Client: The target is an ester cyclase from Alphaproteobacteria, with this sequence: MSAETNRQLVETFFNVMWNSWSEEAMREILAADIDFRGSIGLHVTGHDGFRGYMQTIRDAFPDFHNRIDDIIATDDRAVARLTYSGTHQGELLGHAPTGRRIEYAGVALFTMTADRISKVWVLGDLWGLMQQISDGE

The starting binder is this nanobody: QVQLQESGGGLVQAGGSLRLSCAASAAISDLLLVGWYRQAPGKERAAAAAAFWDGSSNAADSVKGRFTISRDNAKNTVYLQMNSLKPEDTAVYYCAALGNSISLPMYWGQGTQVTVSS

Predicted starting complex, target first:
């Protein structure tokens, strides 16, 4: 695996799989036993688990968008810095939809195995998101 | 199913302190978040402080530096230490927890009244 190939996997992960909700991209780029923890903190495994996570995000933010702010890739790992955005249209983290635009940051750590993404660990600004999807303090 | 029971509310003078406790029926180390929400008269319920799966915690700007959330995983208990209390902190305080599963709801305690007199 090369750094260039791994960078392209990360770009496809966000720009195609997430930003276009592509089931086909998911099956092509993710290991069958993908170990995923996302920006809202939920941990899922496998394609079925990941599909469920994507649907949770899509239900809450039908227009959810990942902007890649930076990528660093090596021969077996990558890190991406993200700005996430969307419109709060469904229940998330115990909060009813507010109709508000939201924007929050995250960092995603990727492990690649056999030319596929096998692990993603995301640390997102969960507190900042919670403040935007509630009426606030 | 997670059951949450708050205690420690009451009447306190401005500048005083209270410590709220929340006993959980399940391991709090397995939860996505545990936290304290409050609902002041005439306002929506809002998060005052929360602790997250990754060991981090945060508090609303209005209480930052005055309120500290902590947990005792062995006792499945979450605490809110409330210092330098102000009349505007008067609210019903709710313990809340969110499980680490797509299908689990937010769980809520019954609430405990905190009244801060001037």
């Amino acid at each position: 695996m090369s750094a260039e190939t791994n960078r392209q996997l990360v770009e496809t992960f966000f720009n195609v799989m997430w930003n276009s909700w592509s089931e086909e991209a998911m099956r092509e780029i993710l290991a069958a036993d993908i170990d995923f923890r996302g920006s809202i903190g939920l941990h899922v495994t496998g394609h079925d688990g990941f599909r469920g996570y994507m649907q949770t995000i899509r239900d809450a933010f039908p227009d959810f968008h990942n902007r890649i702010d930076d990528i660093i890739a090596t021969d077996d790992r990558a890190v991406a810095r993200l700005t996430y955005s969307g419109t709060h249209q469904g229940e998330l983290l115990g909060h009813a939809p507010t109709g508000r635009r939201i924007e929050y940051a995250g960092v995603a750590l990727f492990t690649m195995t056999a030319d596929r993404i096998s692990k993603v660990w995301v640390l997102g600004d969960l507190w900042g998101l919670m403040q935007q999807i509630s009426d606030g303090e | 199913q997670v059951q949450l029971q708050e205690s420690g509310g009451g009447l306190v003078q401005a500048g005083g302190s209270l410590r709220l406790s929340c006993a959980a029926s399940a391991a709090i180390s397995d939860l996505l978040l545990v936290g304290w929400y409050r609902q002041a008269p005439g306002k929506e319920r809002a998060a005052a402080a929360a602790a997250f799966w990754d060991g981090s915690s945060n508090a609303a700007d209005s209480v930052k530096g005055r309120f500290t959330i902590s947990r005792d995983n062995a006792k499945n208990t979450v605490y809110l230490q409330m210092n330098s209390l102000k009349p505007e902190d008067t609210a019903v305080y709710y313990c809340a927890a969110l499980g680490n599963s797509i299908s689990l709801p937010m769980y809520w305690g019954q609430g405990t009244q905190v009244t801060v007199s001037s």

Consultant: All the structures and binding effects we discuss are computed predictions, and none is a measurement.

Client: Numbering each chain sequentially, with no antibody scheme, what does F52Y in the binder's CDR2 do?

Consultant: It is predicted to be harmful. In the starting design, F52 rests against the target's L126, W127 and M130, a hydrophobic patch on a helix. Tyrosine keeps L126 and W127 but loses M130, and the binder's A46 also loses touch with target G136. The added hydroxyl may sit poorly among nonpolar side chains and shift the ring. The starting design remains the incumbent.

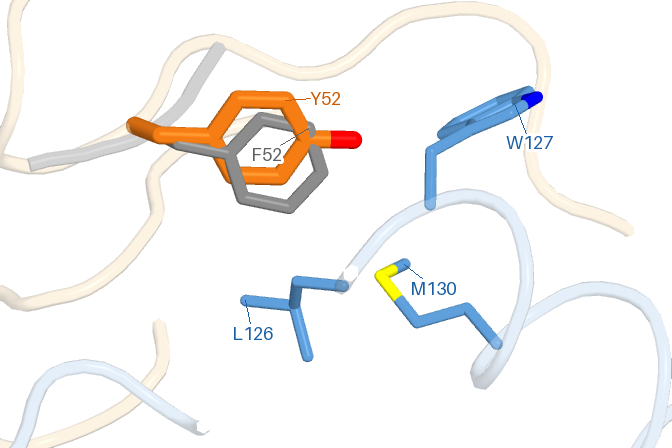
F52Y is shown beside target L126, W127 and M130, with the old side chain gray, the new one orange and the target's residues blue. Here and below, any dashes link polar atoms that lie close in one sampled model; only those that persist from model to model count as bonds in the text.

Client: What about D54F together with N58L, both in CDR2?

Consultant: That pair is predicted to be very harmful. In the incumbent, D54 lies against target L123 and N58 against target W127. Greasier side chains might seem to suit those partners, but the variant has no reliably placed complex, so there are no new contacts to interpret. I can't say which substitution is responsible, and neither is kept.

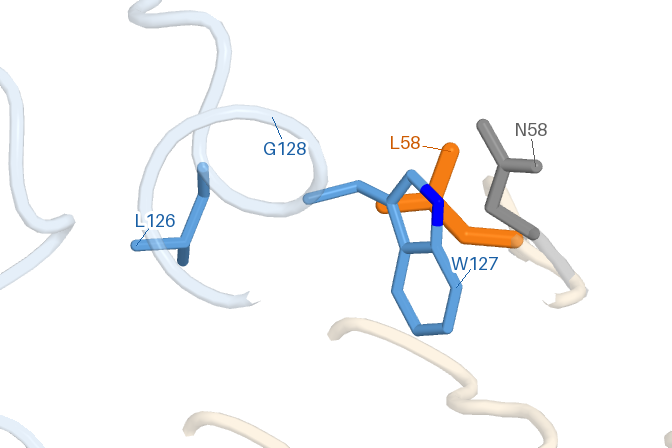
N58L is shown near target L126, W127 and G128, with the variant laid onto the incumbent's pose.

Client: How does N100F in CDR3 fare?

Consultant: It is predicted to be strongly harmful and is dropped. N100 only grazes target G41, L42 and H43, and phenylalanine is just as loosely engaged, with target R37, G41 and L42. In the binder's framework, R38 stops packing against target E137, and A46 against target G136. The ring seems to find no pocket, and it may disturb how the rest of the binder sits.

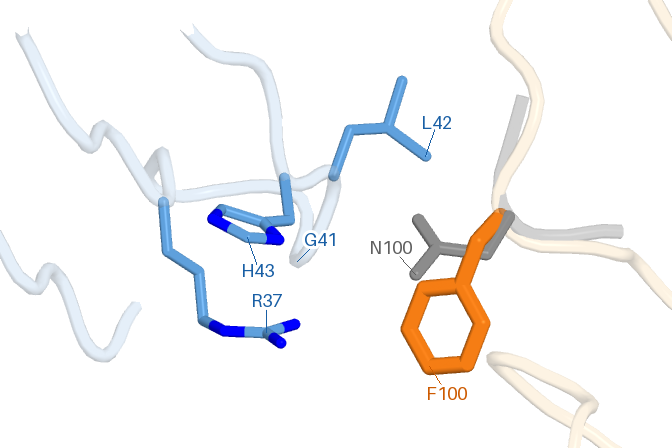
N100F is shown with target R37, G41, L42 and H43.

Client: And F52H in CDR2?

Consultant: The prediction is that it is very harmful. Where phenylalanine covers target L126, W127 and M130, histidine leaves the binder without a dependable placement. It is still a flat ring, but a smaller and more polar one, which probably makes it a poor partner for that patch. The incumbent stands.

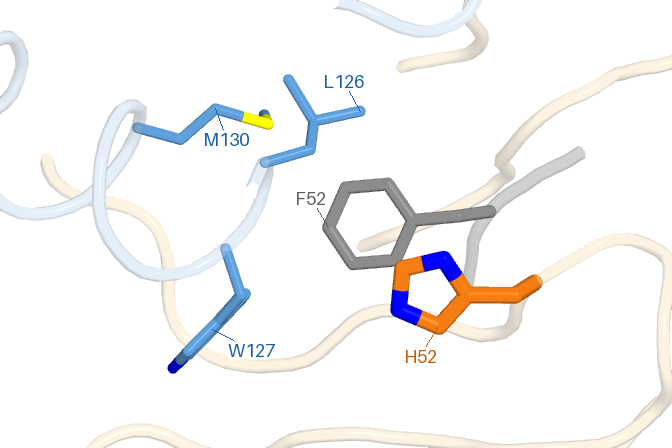
F52H is shown with target L126, W127 and M130.

Client: What happens with F52M in CDR2 plus M106N in CDR3?

Consultant: Together they are predicted to be highly harmful, so neither carries forward. The variant replaces the ring on the target's helical patch with a flexible chain, and the methionine touching target G94 with a shorter, polar amide. How it would dock is uncertain. Either substitution could cost nonpolar contact, and this variant doesn't separate them.

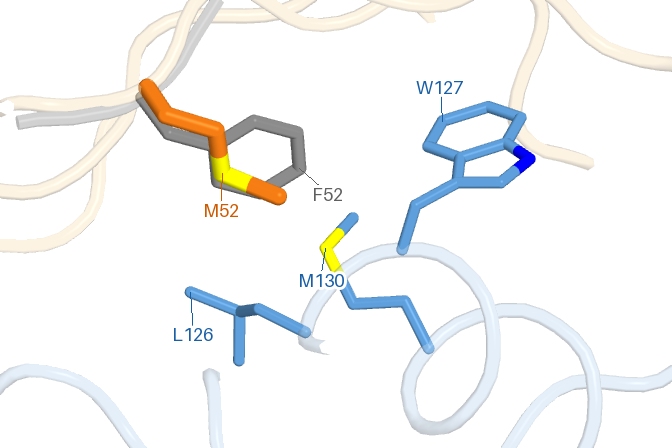
F52M is shown by target L126, W127 and M130, with the variant superimposed on the incumbent's pose.

Client: What does W53K in CDR2 do?

Consultant: It is predicted to be severely harmful. The binder's W53 lies against target R37, G41 and W121, whereas the lysine variant finds no convincing arrangement. A broad indole can stack against both arginine and another aromatic ring. Lysine gives up that surface and would bring a positive charge near target R37, and either change could explain the result. W53 stays.

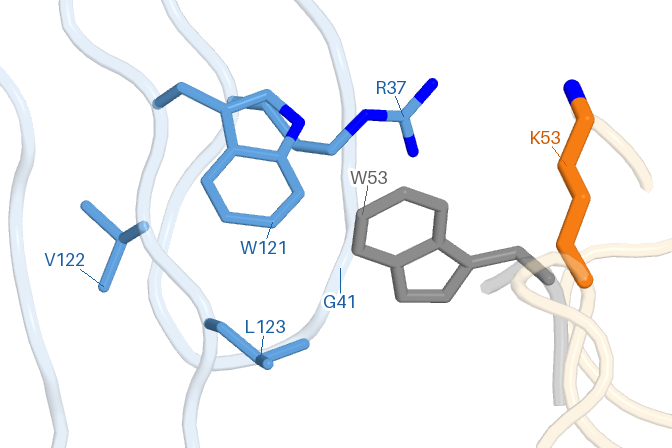
W53K is shown with target R37, G41, W121, V122 and L123, with the variant laid onto the incumbent's pose.

Client: How about N100H in CDR3?

Consultant: This variant is predicted to be harmful. Histidine brushes target R37, L42 and H43, much as asparagine brushes G41, L42 and H43. The binder's I102 gains a contact with target L42, yet the variant still falls behind the incumbent. The contacts offer no clear reason.

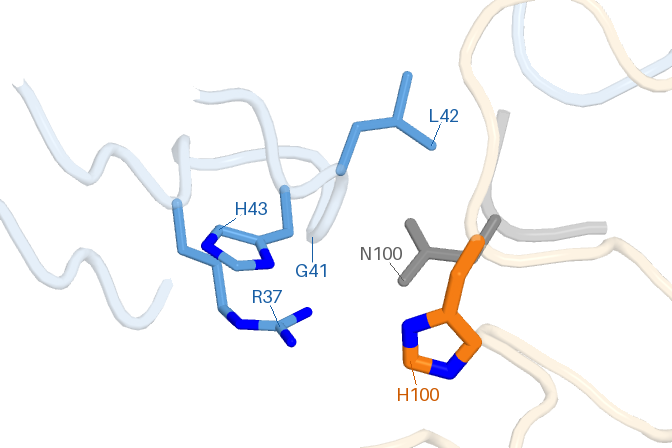
N100H is shown beside target R37, G41, L42 and H43.

Client: And N100M at the same position?

Consultant: Methionine is also predicted to be harmful, so the starting design is still the incumbent. The light contact moves from target G41, L42 and H43 to R37, G41 and L42, and binder I102 again picks up target L42. Phenylalanine, histidine and methionine are all larger than asparagine and none engages firmly, which suggests that extra bulk buys nothing here.

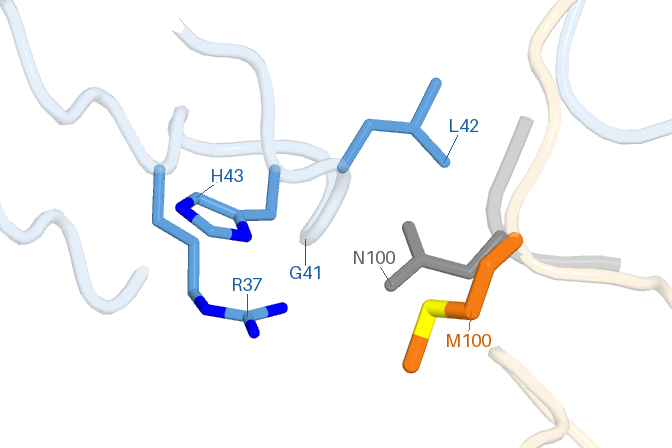
N100M is shown near target R37, G41, L42 and H43.

Client: What comes of D54E in CDR2?

Consultant: It is predicted to be helpful, and this variant becomes the incumbent. Both aspartate and glutamate rest against target L123, so no new partner explains the gain. Glutamate keeps the charge and adds a methylene, which may let its nonpolar stem meet the leucine while the carboxylate stays in water.

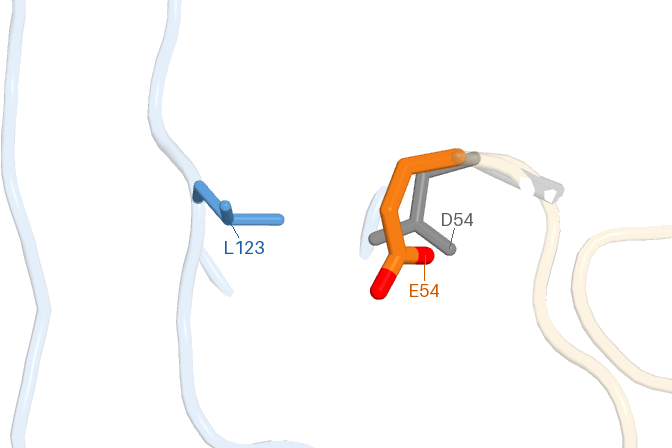
D54E is shown next to target L123.

Client: With E54 in place, what does L32I in CDR1 do?

Consultant: That substitution is predicted to be helpful too. Isoleucine touches target G41 and L42, just as leucine does, but elsewhere the binder's N100 gains a hydrogen bond to the backbone of target H43. Branching closer to the main chain may subtly change how the loops settle against this strand. The incumbent now carries L32I and D54E.

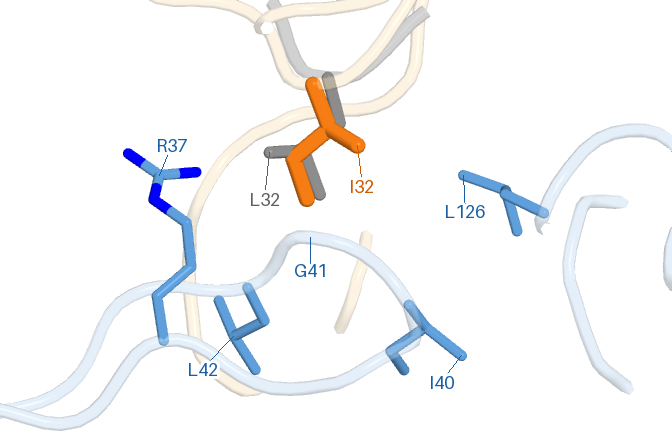
L32I is shown among target R37, I40, G41, L42 and L126.

Client: What about N58I in CDR2 with L98T in CDR3?

Consultant: The combination is predicted to be very harmful. In the incumbent, N58 meets target W127 and L98 meets target L93, but the variant's position on the target is too uncertain to describe. Threonine may be too short and polar for that leucine, or isoleucine may fit badly by the tryptophan. The blame can't be divided, and both are left behind.

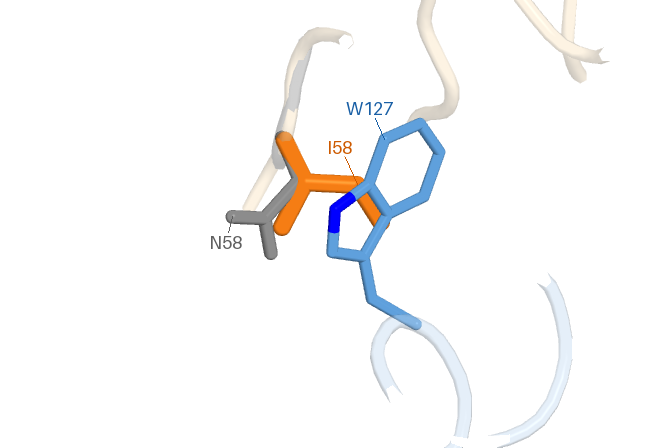
N58I is shown beside target W127, with the variant overlaid on the incumbent's pose.

Client: How does F52N in CDR2 turn out?

Consultant: It is predicted to be strongly harmful. The ring that spans target L126, W127 and M130 is gone, and no trustworthy complex emerges. A small amide presumably can't replace that hydrophobic surface, in keeping with the histidine result. The incumbent is unchanged.

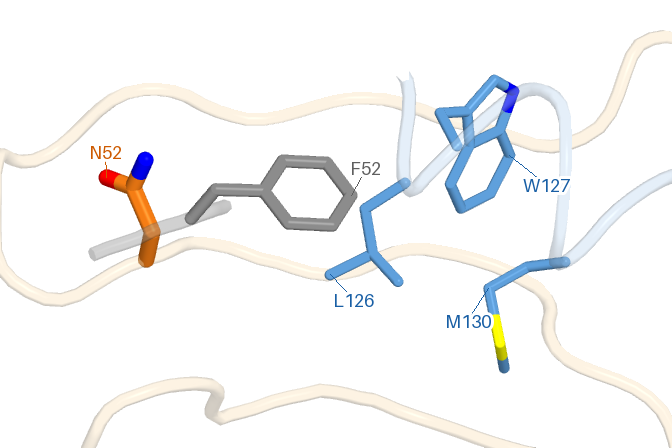
F52N is shown with target L126, W127 and M130.

Client: And L98F in CDR3?

Consultant: The predictions mark it as very harmful, and it isn't kept. L98 touches L93 in a target loop, while the phenylalanine variant has no well-defined binding mode. Both side chains are hydrophobic, so I suspect size or shape: a rigid ring may not fit where leucine does.

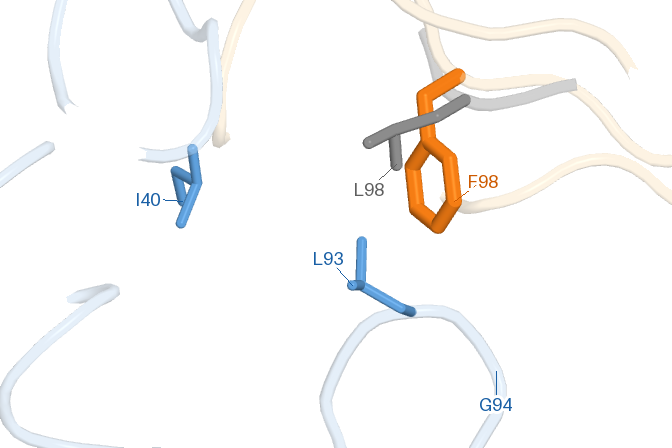
L98F is shown near target I40, L93 and G94, with the variant laid onto the incumbent's pose.

Client: What do G99P and P105K, both in CDR3, do together?

Consultant: They are predicted to be helpful, and both join L32I and D54E in the incumbent. Neither position holds a consistent contact with the target, before or after. The binder even loses the contacts of L98 with target L93 and of I102 with target Y53, so contacts don't account for the gain. Adding a proline at one position and removing one at another could reshape the loop, but that is an inference, and neither substitution can be credited alone.

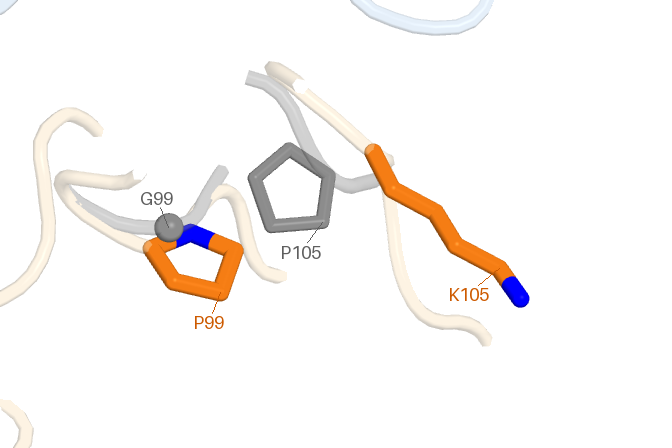
G99P and P105K are shown, with no target residue close enough to be drawn.

Client: On this incumbent, what does F52Y in CDR2 do?

Consultant: It is predicted to be harmful, as it is in the starting design, and F52 stays. Tyrosine again holds on to target L126 and W127 while losing M130. The same loss in both backgrounds supports the idea that the hydroxyl interferes with covering the whole patch.

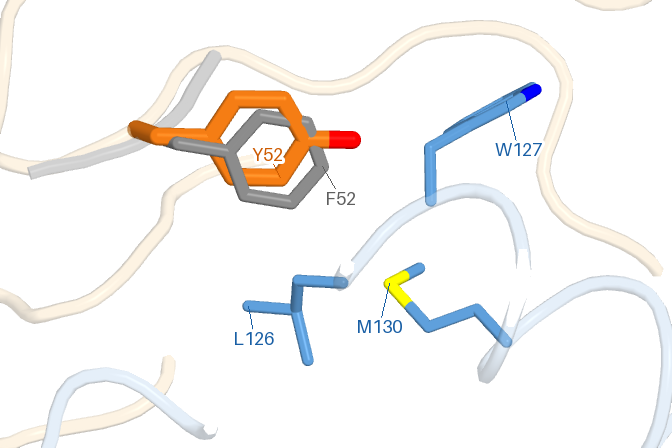
F52Y is shown against target L126, W127 and M130.

Client: Which design comes out best overall?

Consultant: The one carrying L32I, D54E, G99P and P105K, which is predicted to be far better than the start and has a confidently modelled interface. Its sequence is: QVQLQESGGGLVQAGGSLRLSCAASAAISDLILVGWYRQAPGKERAAAAAAFWEGSSNAADSVKGRFTISRDNAKNTVYLQMNSLKPEDTAVYYCAALPNSISLKMYWGQGTQVTVSS

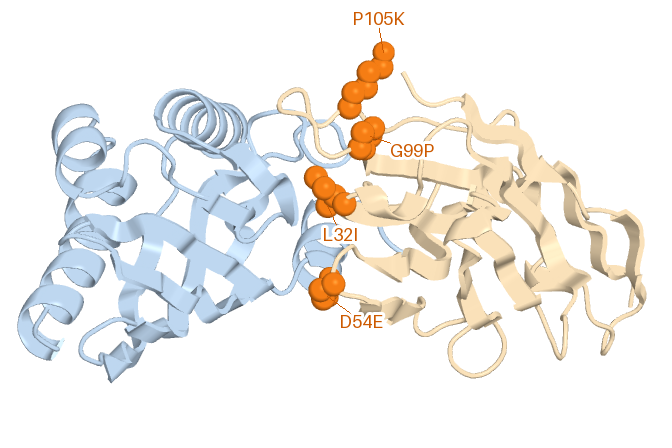
The whole final complex is shown with the target pale blue, the binder pale orange and the side chains that differ from the start as orange spheres.

Client: So what does this target want from a binder?

Consultant: The predictions favor an aromatic core in CDR2, with F52 on target L126, W127 and M130, and W53 against target R37, G41 and W121. Beside it, they prefer glutamate to aspartate at binder position 54, on target L123, and isoleucine to leucine at 32, on target G41 and L42. They also favor keeping the binder's small, polar N100, which in the final model hydrogen-bonds to the backbone of target H43. Proline at 99 and lysine at 105 are favored as a pair, perhaps through loop shape.

The modelled interface extends further. In CDR3, I102 meets target G52 and T56, L104 meets target L42 and T56, and M106 meets target L93 and G94. In the framework, Y37 hydrogen-bonds to target H95, while R38 forms a salt bridge and S62 a hydrogen bond with target E137. No variant isolates what these contribute.

The predictions argue against polar groups or a smaller side chain at binder position 52, lysine at 53, phenylalanine at 98 and added bulk at 100. Hydrophobic replacements for N58, which rests on target W127, also look risky, though they appear only alongside other substitutions. Overall, they favor preserving the aromatic core and making conservative changes around it over adding hydrophobic bulk.